# Designing a nanobody against a Treponema serine kinase

The target is a serine kinase from Treponema, possibly a single domain of it.

Target sequence: MILYIVGHLHILYDDVEDIKFLGIFSTKEKAKKAIQMLSKQPGFKDFPKIIDDNDIETDVIQGFYITKVVVDEIAEWKEGFTTVKWKE

Starting nanobody, numbered sequentially: QVQLVESGGGLVQAGGSLRLSCAASGIALRINTVAWYRQDPGKQRALVARIKISGSTEYDDSVKGRFTISRDNAKNTVHLQMNSLKPEDTAVYYCNALNLLIGVNYWGQGTQVTVSS

Here is the predicted structure of the unmutated complex.
Amino acid sequence: MILYIVGHLHILYDDVEDIKFLGIFSTKEKAKKAIQMLSKQPGFKDFPKIIDDNDIETDVIQGFYITKVVVDEIAEWKEGFTTVKWKE
Amino acid sequence: QVQLVESGGGLVQAGGSLRLSCAASGIALRINTVAWYRQDPGKQRALVARIKISGSTEYDDSVKGRFTISRDNAKNTVHLQMNSLKPEDTAVYYCNALNLLIGVNYWGQGTQVTVSS
């Protein structure tokens, strides 16, 4: 099962990347409808482009992002991790 | 299916140059923070160069002025231009992409760079 996470990237002064989590949607169409609503709001209306994971032809980087996730799958860290401990 | 494939490694004499490439499929690199890491035998991977979504770059001090990271969004590739190579640059180099919205890292298989004195 695939879900769609919507976010928005706005780049502040000094190249600070401001990423907003906007929601999780069951279909890409529902994600796009939510973006259509949000794109009319202050801030978002100035950067309303939908930037898809597979859309490599646009130079626009500020706007809405849709990322796919797979339900019930481990995304990363399948082999675990090691913590480096510091001695006082 | 996300896949990162590195290329351009090999054997080169000290003072020479190499250009590493990282080709991505299943993700758009322009919407990820992309980096090159190196790994020496028995050590953890270490950051060499990073390029943010904004295009801003950062480098490890040991490679500043010699290496340049760049991104070609139209080809969905990232490059590391390695100039004035030294024997201590010998390592396996890995491409990394970080999706900042979900916090997931993607890694390539690595490409060997060997610099002879």

Every structure and binding effect described here is predicted by computation, not measured.

## The CDR3 and CDR2 contacts

The first trial is Asn105→Ile in CDR3, where the asparagine rests against the target's Glu76 and hydrogen-bonds to it through both backbone and side chain. Predicted affinity decreases sharply, so the starting design remains the incumbent. No reliable pose emerges, plausibly because isoleucine's side chain cannot hydrogen-bond.

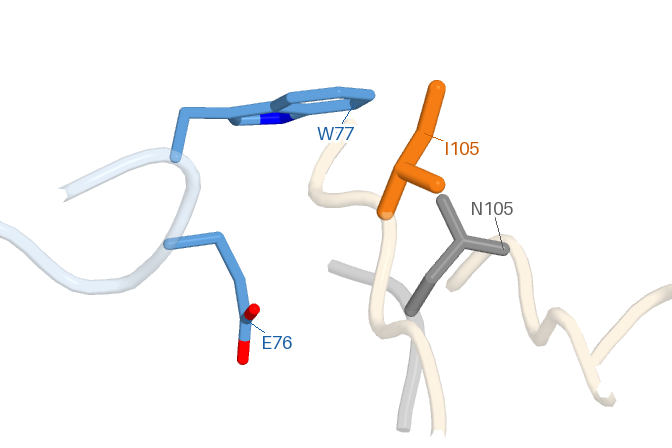
Asn105→Ile near Glu76 and Trp77, with the old side chain gray, the new one orange and target residues blue. The close-ups each come from a single predicted structure, whose polar contacts are dashed; the description keeps to bonds found in a majority of the models.

Ile53→Phe changes a CDR2 residue that touches the target's Leu9 and Glu17 and makes a backbone hydrogen bond to the latter. It ranks worse and cannot be placed with confidence. A rigid ring may fit this spot poorly.

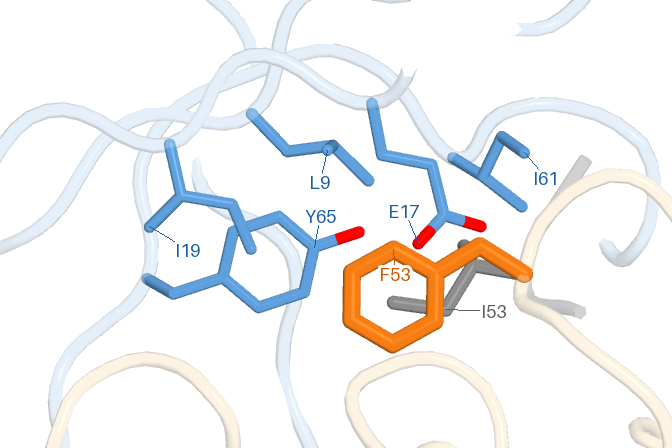
Ile53→Phe near the target's Leu9, Glu17 and Tyr65.

Next is Arg30→Leu/Ser54→Arg. In CDR1, Arg30 lies against the target's Ile51; in CDR2, Ser54 touches the target's Ile11 and bonds to Glu17 through its backbone. Predicted affinity decreases. The pose is uncertain, and neither mutation can be singled out.

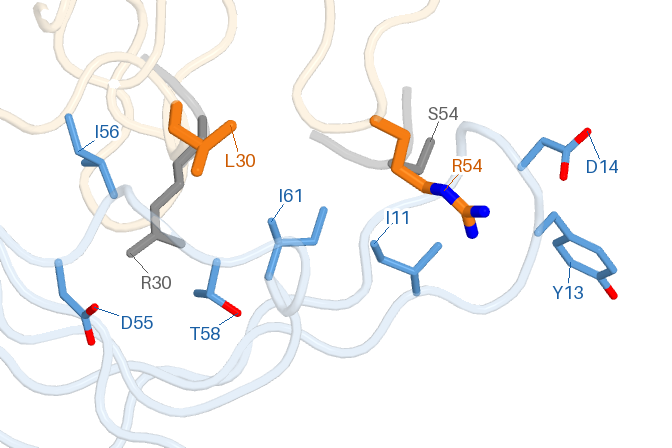
Arg30→Leu/Ser54→Arg with the target's Ile11, Asp14, Asp55 and Ile56.

Thr33→Asn/Ile102→Phe alters a CDR1 residue that only grazes the target's Glu17 and a CDR3 residue nestled against its Ile5 and Val69. The pair ranks far worse, with no dependable pose. Crowding by phenylalanine is possible, but Asn33 could also be responsible.

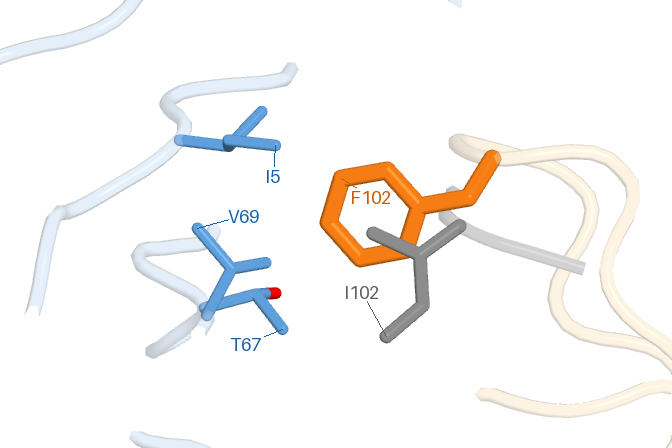
Ile102→Phe beside the target's Ile5, Thr67 and Val69.

Asn105→His again replaces the hydrogen-bonding partner of the target's Glu76. Predicted affinity decreases, and the binding mode is unresolved. Since histidine is polar too, the site seems to need asparagine's particular size and geometry.

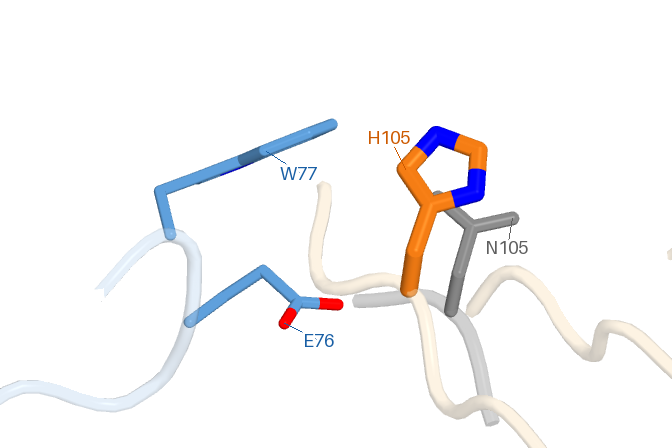
Asn105→His beside the target's Glu76 and Trp77.

## CDR1 and the target loop around Ile51

Arg30→Trp/Leu101→Met changes the contact with the target's Ile51 and a CDR3 leucine covering its Ile5, Gly7 and Phe21. The ranking is about level, and the incumbent stays. Trp30 meets the target's Ile51, Asp53 and Ile56 and bonds to the Asp53 backbone, while Met101 lies over Gly7, Leu9, Ile19 and Tyr65. Binder Ile53 reaches the target's Ile61, but Ser54 loses its contacts, so gains and losses may cancel.

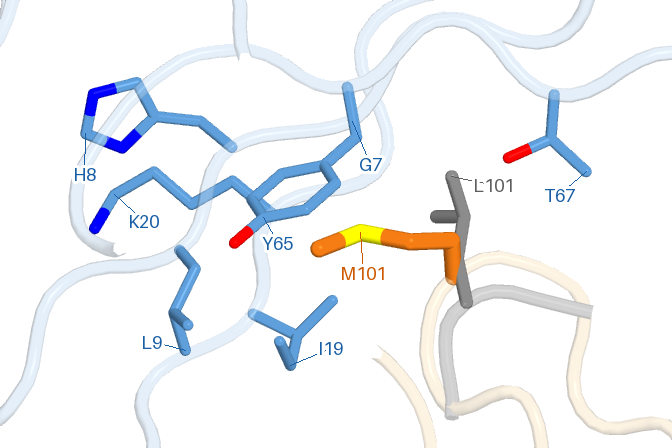
Leu101→Met among the target's Gly7, Leu9, Ile19 and Tyr65.

With Arg30→Ile/Ile53→Tyr, the residues replaced face the target's Ile51 and its Leu9 and Glu17, respectively. The design ranks worse and lacks a trustworthy pose. This echoes phenylalanine at 53, although Ile30 may contribute.

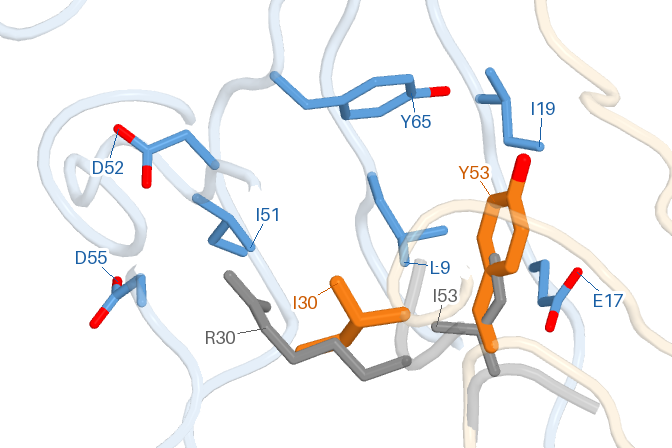
Arg30→Ile/Ile53→Tyr with the target's Leu9, Glu17 and Ile51.

Arg30→Gln/Ser54→Ala revisits the residues touching the target's Ile51 and its Ile11 and Glu17. Predicted affinity is essentially unchanged, and neither mutation is kept. Gln30 bonds to the backbone of the target's Glu57, while Ala54 preserves serine's contacts, suggesting that the serine hydroxyl adds little.

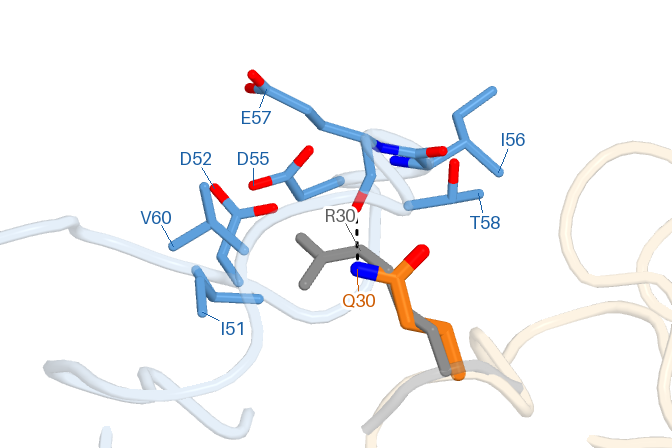
Arg30→Gln near the target's Ile51, Glu57 and Thr58.

Ala28→Ser adds a hydroxyl to a CDR1 residue resting against the target's Asp53. It ranks better and becomes the incumbent. Ser28 hydrogen-bonds to that aspartate, which probably outweighs the loss of binder Ser54's contact with the target's Ile11.

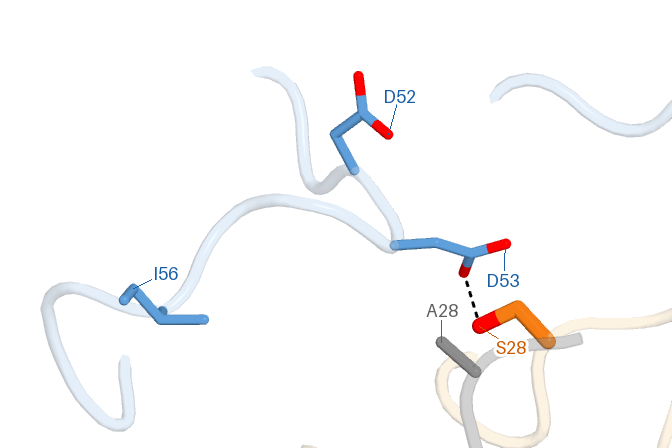
Ala28→Ser with the target's Asp52, Asp53 and Ile56.

## Around the target's Asp15 and Glu17

In the incumbent, CDR2's Lys52 lies along the target's Glu17 and bonds to the Asp15 backbone. Lys52→Arg ranks about the same and is not adopted. Arginine keeps only the Glu17 contact, but its positive charge presumably still suits this acidic patch.

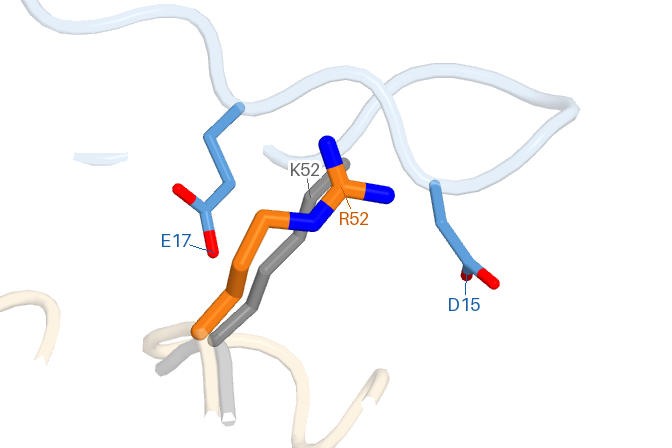
Lys52→Arg beside the target's Asp15 and Glu17.

Ser54→Thr adds a methyl group to a residue now held only by its backbone bond to the target's Glu17. Predicted affinity increases, and the mutation is carried forward. Thr54 keeps that bond, fits against the target's Ile11, Asp15 and Glu17, and hydrogen-bonds to Asp15. The methyl probably fills space while helping orient the hydroxyl. Binder Asn99 also regains its bond to the target's Thr67.

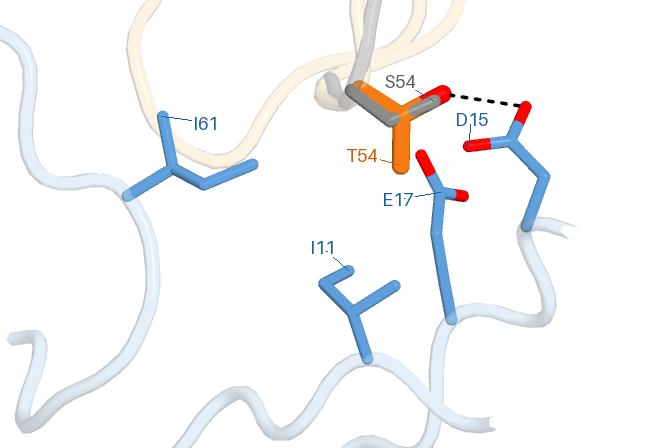
Ser54→Thr among the target's Ile11, Asp15 and Glu17.

Lys52→Thr/Thr54→Tyr replaces two residues that both engage the target's Asp15 and Glu17. It ranks far worse, and no convincing pose is found. Lost charge and added bulk are both plausible causes.

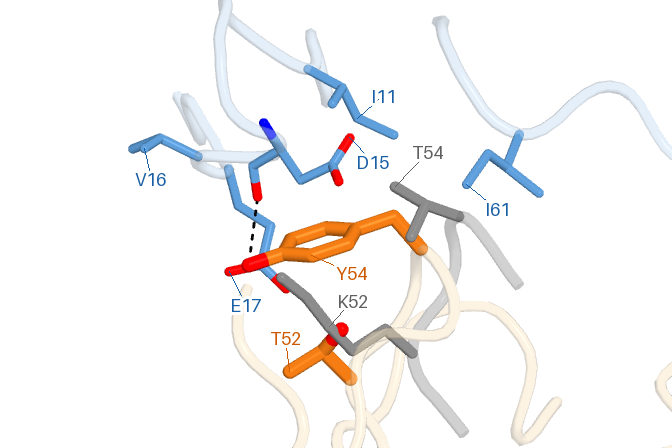
Lys52→Thr/Thr54→Tyr near the target's Ile11, Asp15 and Glu17.

In CDR3, Asn99→His/Leu100→Arg changes the residue bonded to the target's Thr67 and the one touching its Ile19. Predicted affinity increases, making this the incumbent. His99 keeps the hydrogen bond and also presses against Thr67. Arg100 retains the Ile19 contact, likely through its hydrocarbon stem, and forms a salt bridge with the target's Glu17. Either mutation or both could account for the gain.

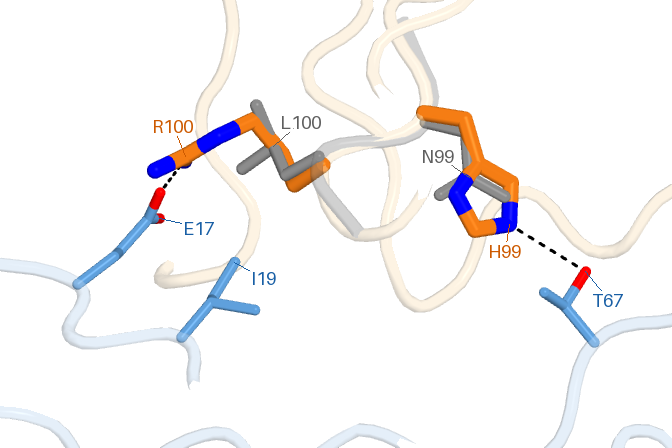
Asn99→His/Leu100→Arg with the target's Glu17, Ile19 and Thr67.

## The acidic loops and hydrophobic strands

Arg30→Lys changes a residue that now leans on the target's Asp52 and bonds to its backbone. Predicted affinity decreases steeply. Lys30 instead bonds to the backbone of the target's Thr58 and touches Ile61, while binder Asn76 meets the target's Ile56, suggesting a shifted pose. Charge alone seems insufficient, though the contacts do not explain why tryptophan and glutamine were tolerated in earlier pairs.

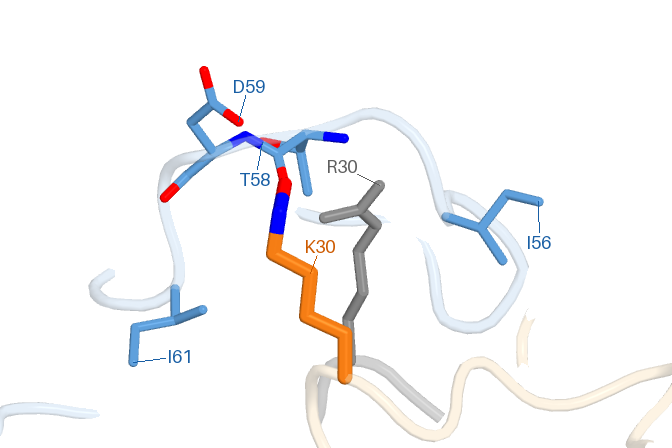
Arg30→Lys near the target's Ile56, Thr58 and Ile61, with the old binder overlaid on the new pose.

Leu101→Lys/Val104→Arg replaces the CDR3 residues covering the target's Ile5, Gly7 and Phe21 and its Ala75. This ranks far worse, with no credible pose. Burying charge against nonpolar surface is a likely cost, though the two mutations cannot be separated.

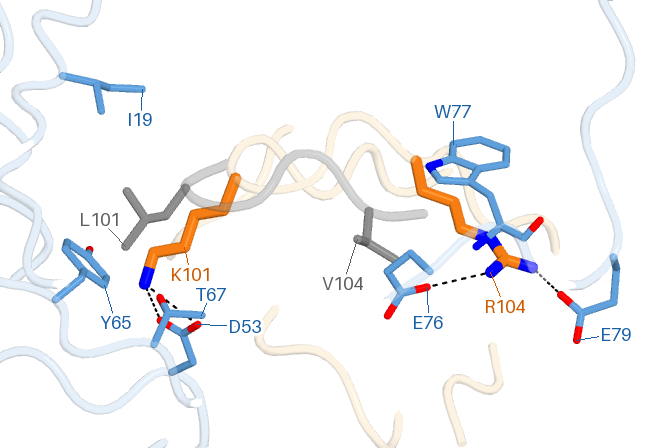
Leu101→Lys/Val104→Arg with the target's Ile19, Tyr65, Glu76 and Trp77.

Thr54→Glu/Ile102→Leu alters the threonine set against the target's Ile11, Asp15 and Glu17, and the isoleucine now touching its Thr67 and Val69. There is a large decrease in predicted affinity. Leu102 keeps the same partners, but Glu54 puts negative charge beside both acids, and binder Lys52 loses its hold on them. Repulsion is the likelier cause, and new CDR1 contacts with the target's Ile51, Asp53 and Ile61 do not compensate.

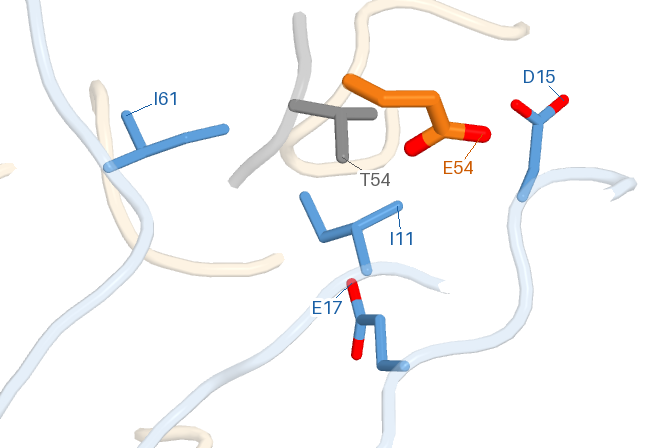
Thr54→Glu near the target's Ile11, Asp15 and Glu17.

Lys52→His replaces a lysine that now salt-bridges the target's Asp15, bonds to its backbone and touches Glu17. It ranks worse. His52 only brushes Glu17, and binder Thr54 and Ser56 lose their bonds to Asp15. A shorter, mostly neutral side chain apparently cannot support this network.

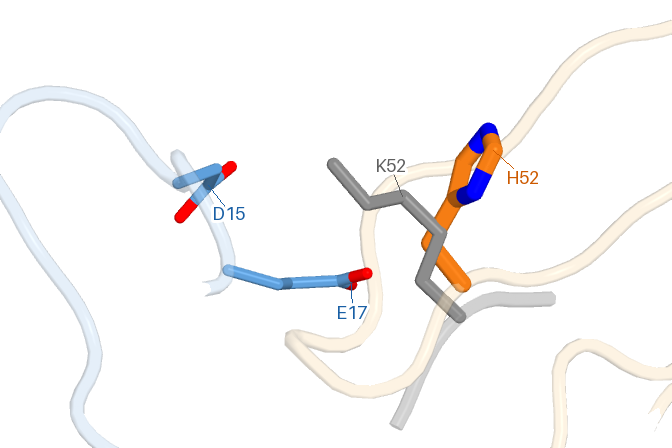
Lys52→His beside the target's Asp15 and Glu17.

Ser28→Asn enlarges the hydrogen-bonding partner of the target's Asp53. Predicted affinity decreases markedly. Asn28 touches the target's Asp53 and Ile56 without that bond. Binder Arg30 and Ile53 reach the target's Ile61, while Thr54 loses Glu17 and Leu101 loses Phe21, so the larger residue may nudge the whole nanobody.

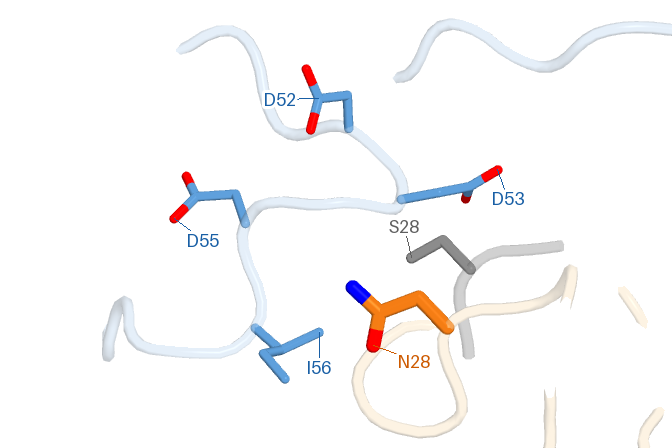
Ser28→Asn with the target's Asp52, Asp53 and Ile56.

Thr54→Trp puts a large ring in place of the threonine that contacts the target's Ile11, Asp15 and Glu17. The design ranks worse. Trp54 touches the target's Ile11, Asp15 and Ile61 and keeps the backbone bond to Glu17. However, the hydrogen bond to Asp15 disappears, as do binder Lys52's bonds to it, probably costing more than the ring adds.

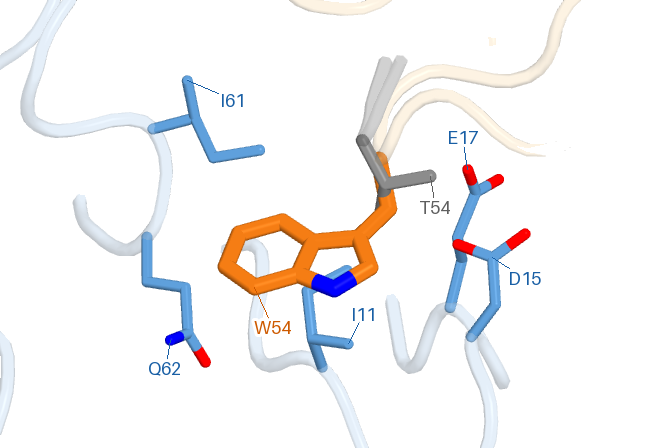
Thr54→Trp near the target's Ile11, Asp15, Glu17 and Ile61.

## What the target wants from a binder

The best design carries Ala28→Ser/Ser54→Thr/Asn99→His/Leu100→Arg. It ranks far better than the start, and its interface is predicted with confidence.

Final sequence: QVQLVESGGGLVQAGGSLRLSCAASGISLRINTVAWYRQDPGKQRALVARIKITGSTEYDDSVKGRFTISRDNAKNTVHLQMNSLKPEDTAVYYCNALHRLIGVNYWGQGTQVTVSS

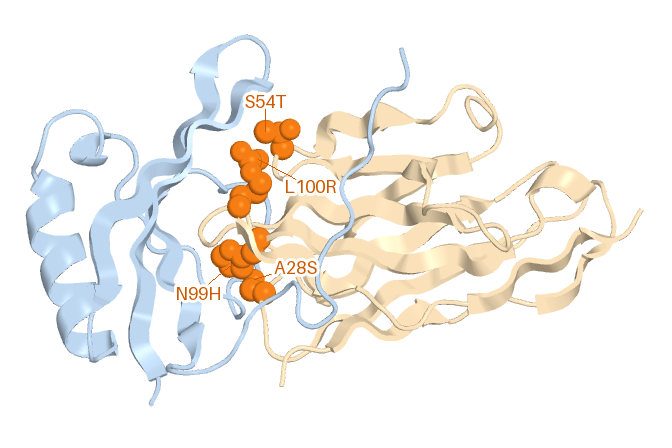
The final complex, with the target pale blue, the binder pale orange and side chains that differ from the start as orange spheres.

At the target's Asp15 and Glu17, the predictions favor a long, positive side chain at binder position 52 and a small one, preferably threonine, at 54. Arg100 adds a salt bridge to Glu17, though it was only tried together with His99, which faces the target's Thr67. Elsewhere they favor compact hydrogen-bonding residues: Ser28 for the target's Asp53 and Asn105 for its Glu76.

The target's nonpolar surface appears to suit aliphatic partners: binder Ile53 on Leu9, Leu101 on Ile5, Gly7 and Phe21, Ile102 on Val69, and Val104 on Ala75.

The predictions argue against aromatic rings at binder positions 53 and 54, lysine at 30, histidine at 52, asparagine at 28, and isoleucine or histidine at 105. On the weaker evidence of paired mutations, they also disfavor negative charge at 54 and positive charges at 101 and 104.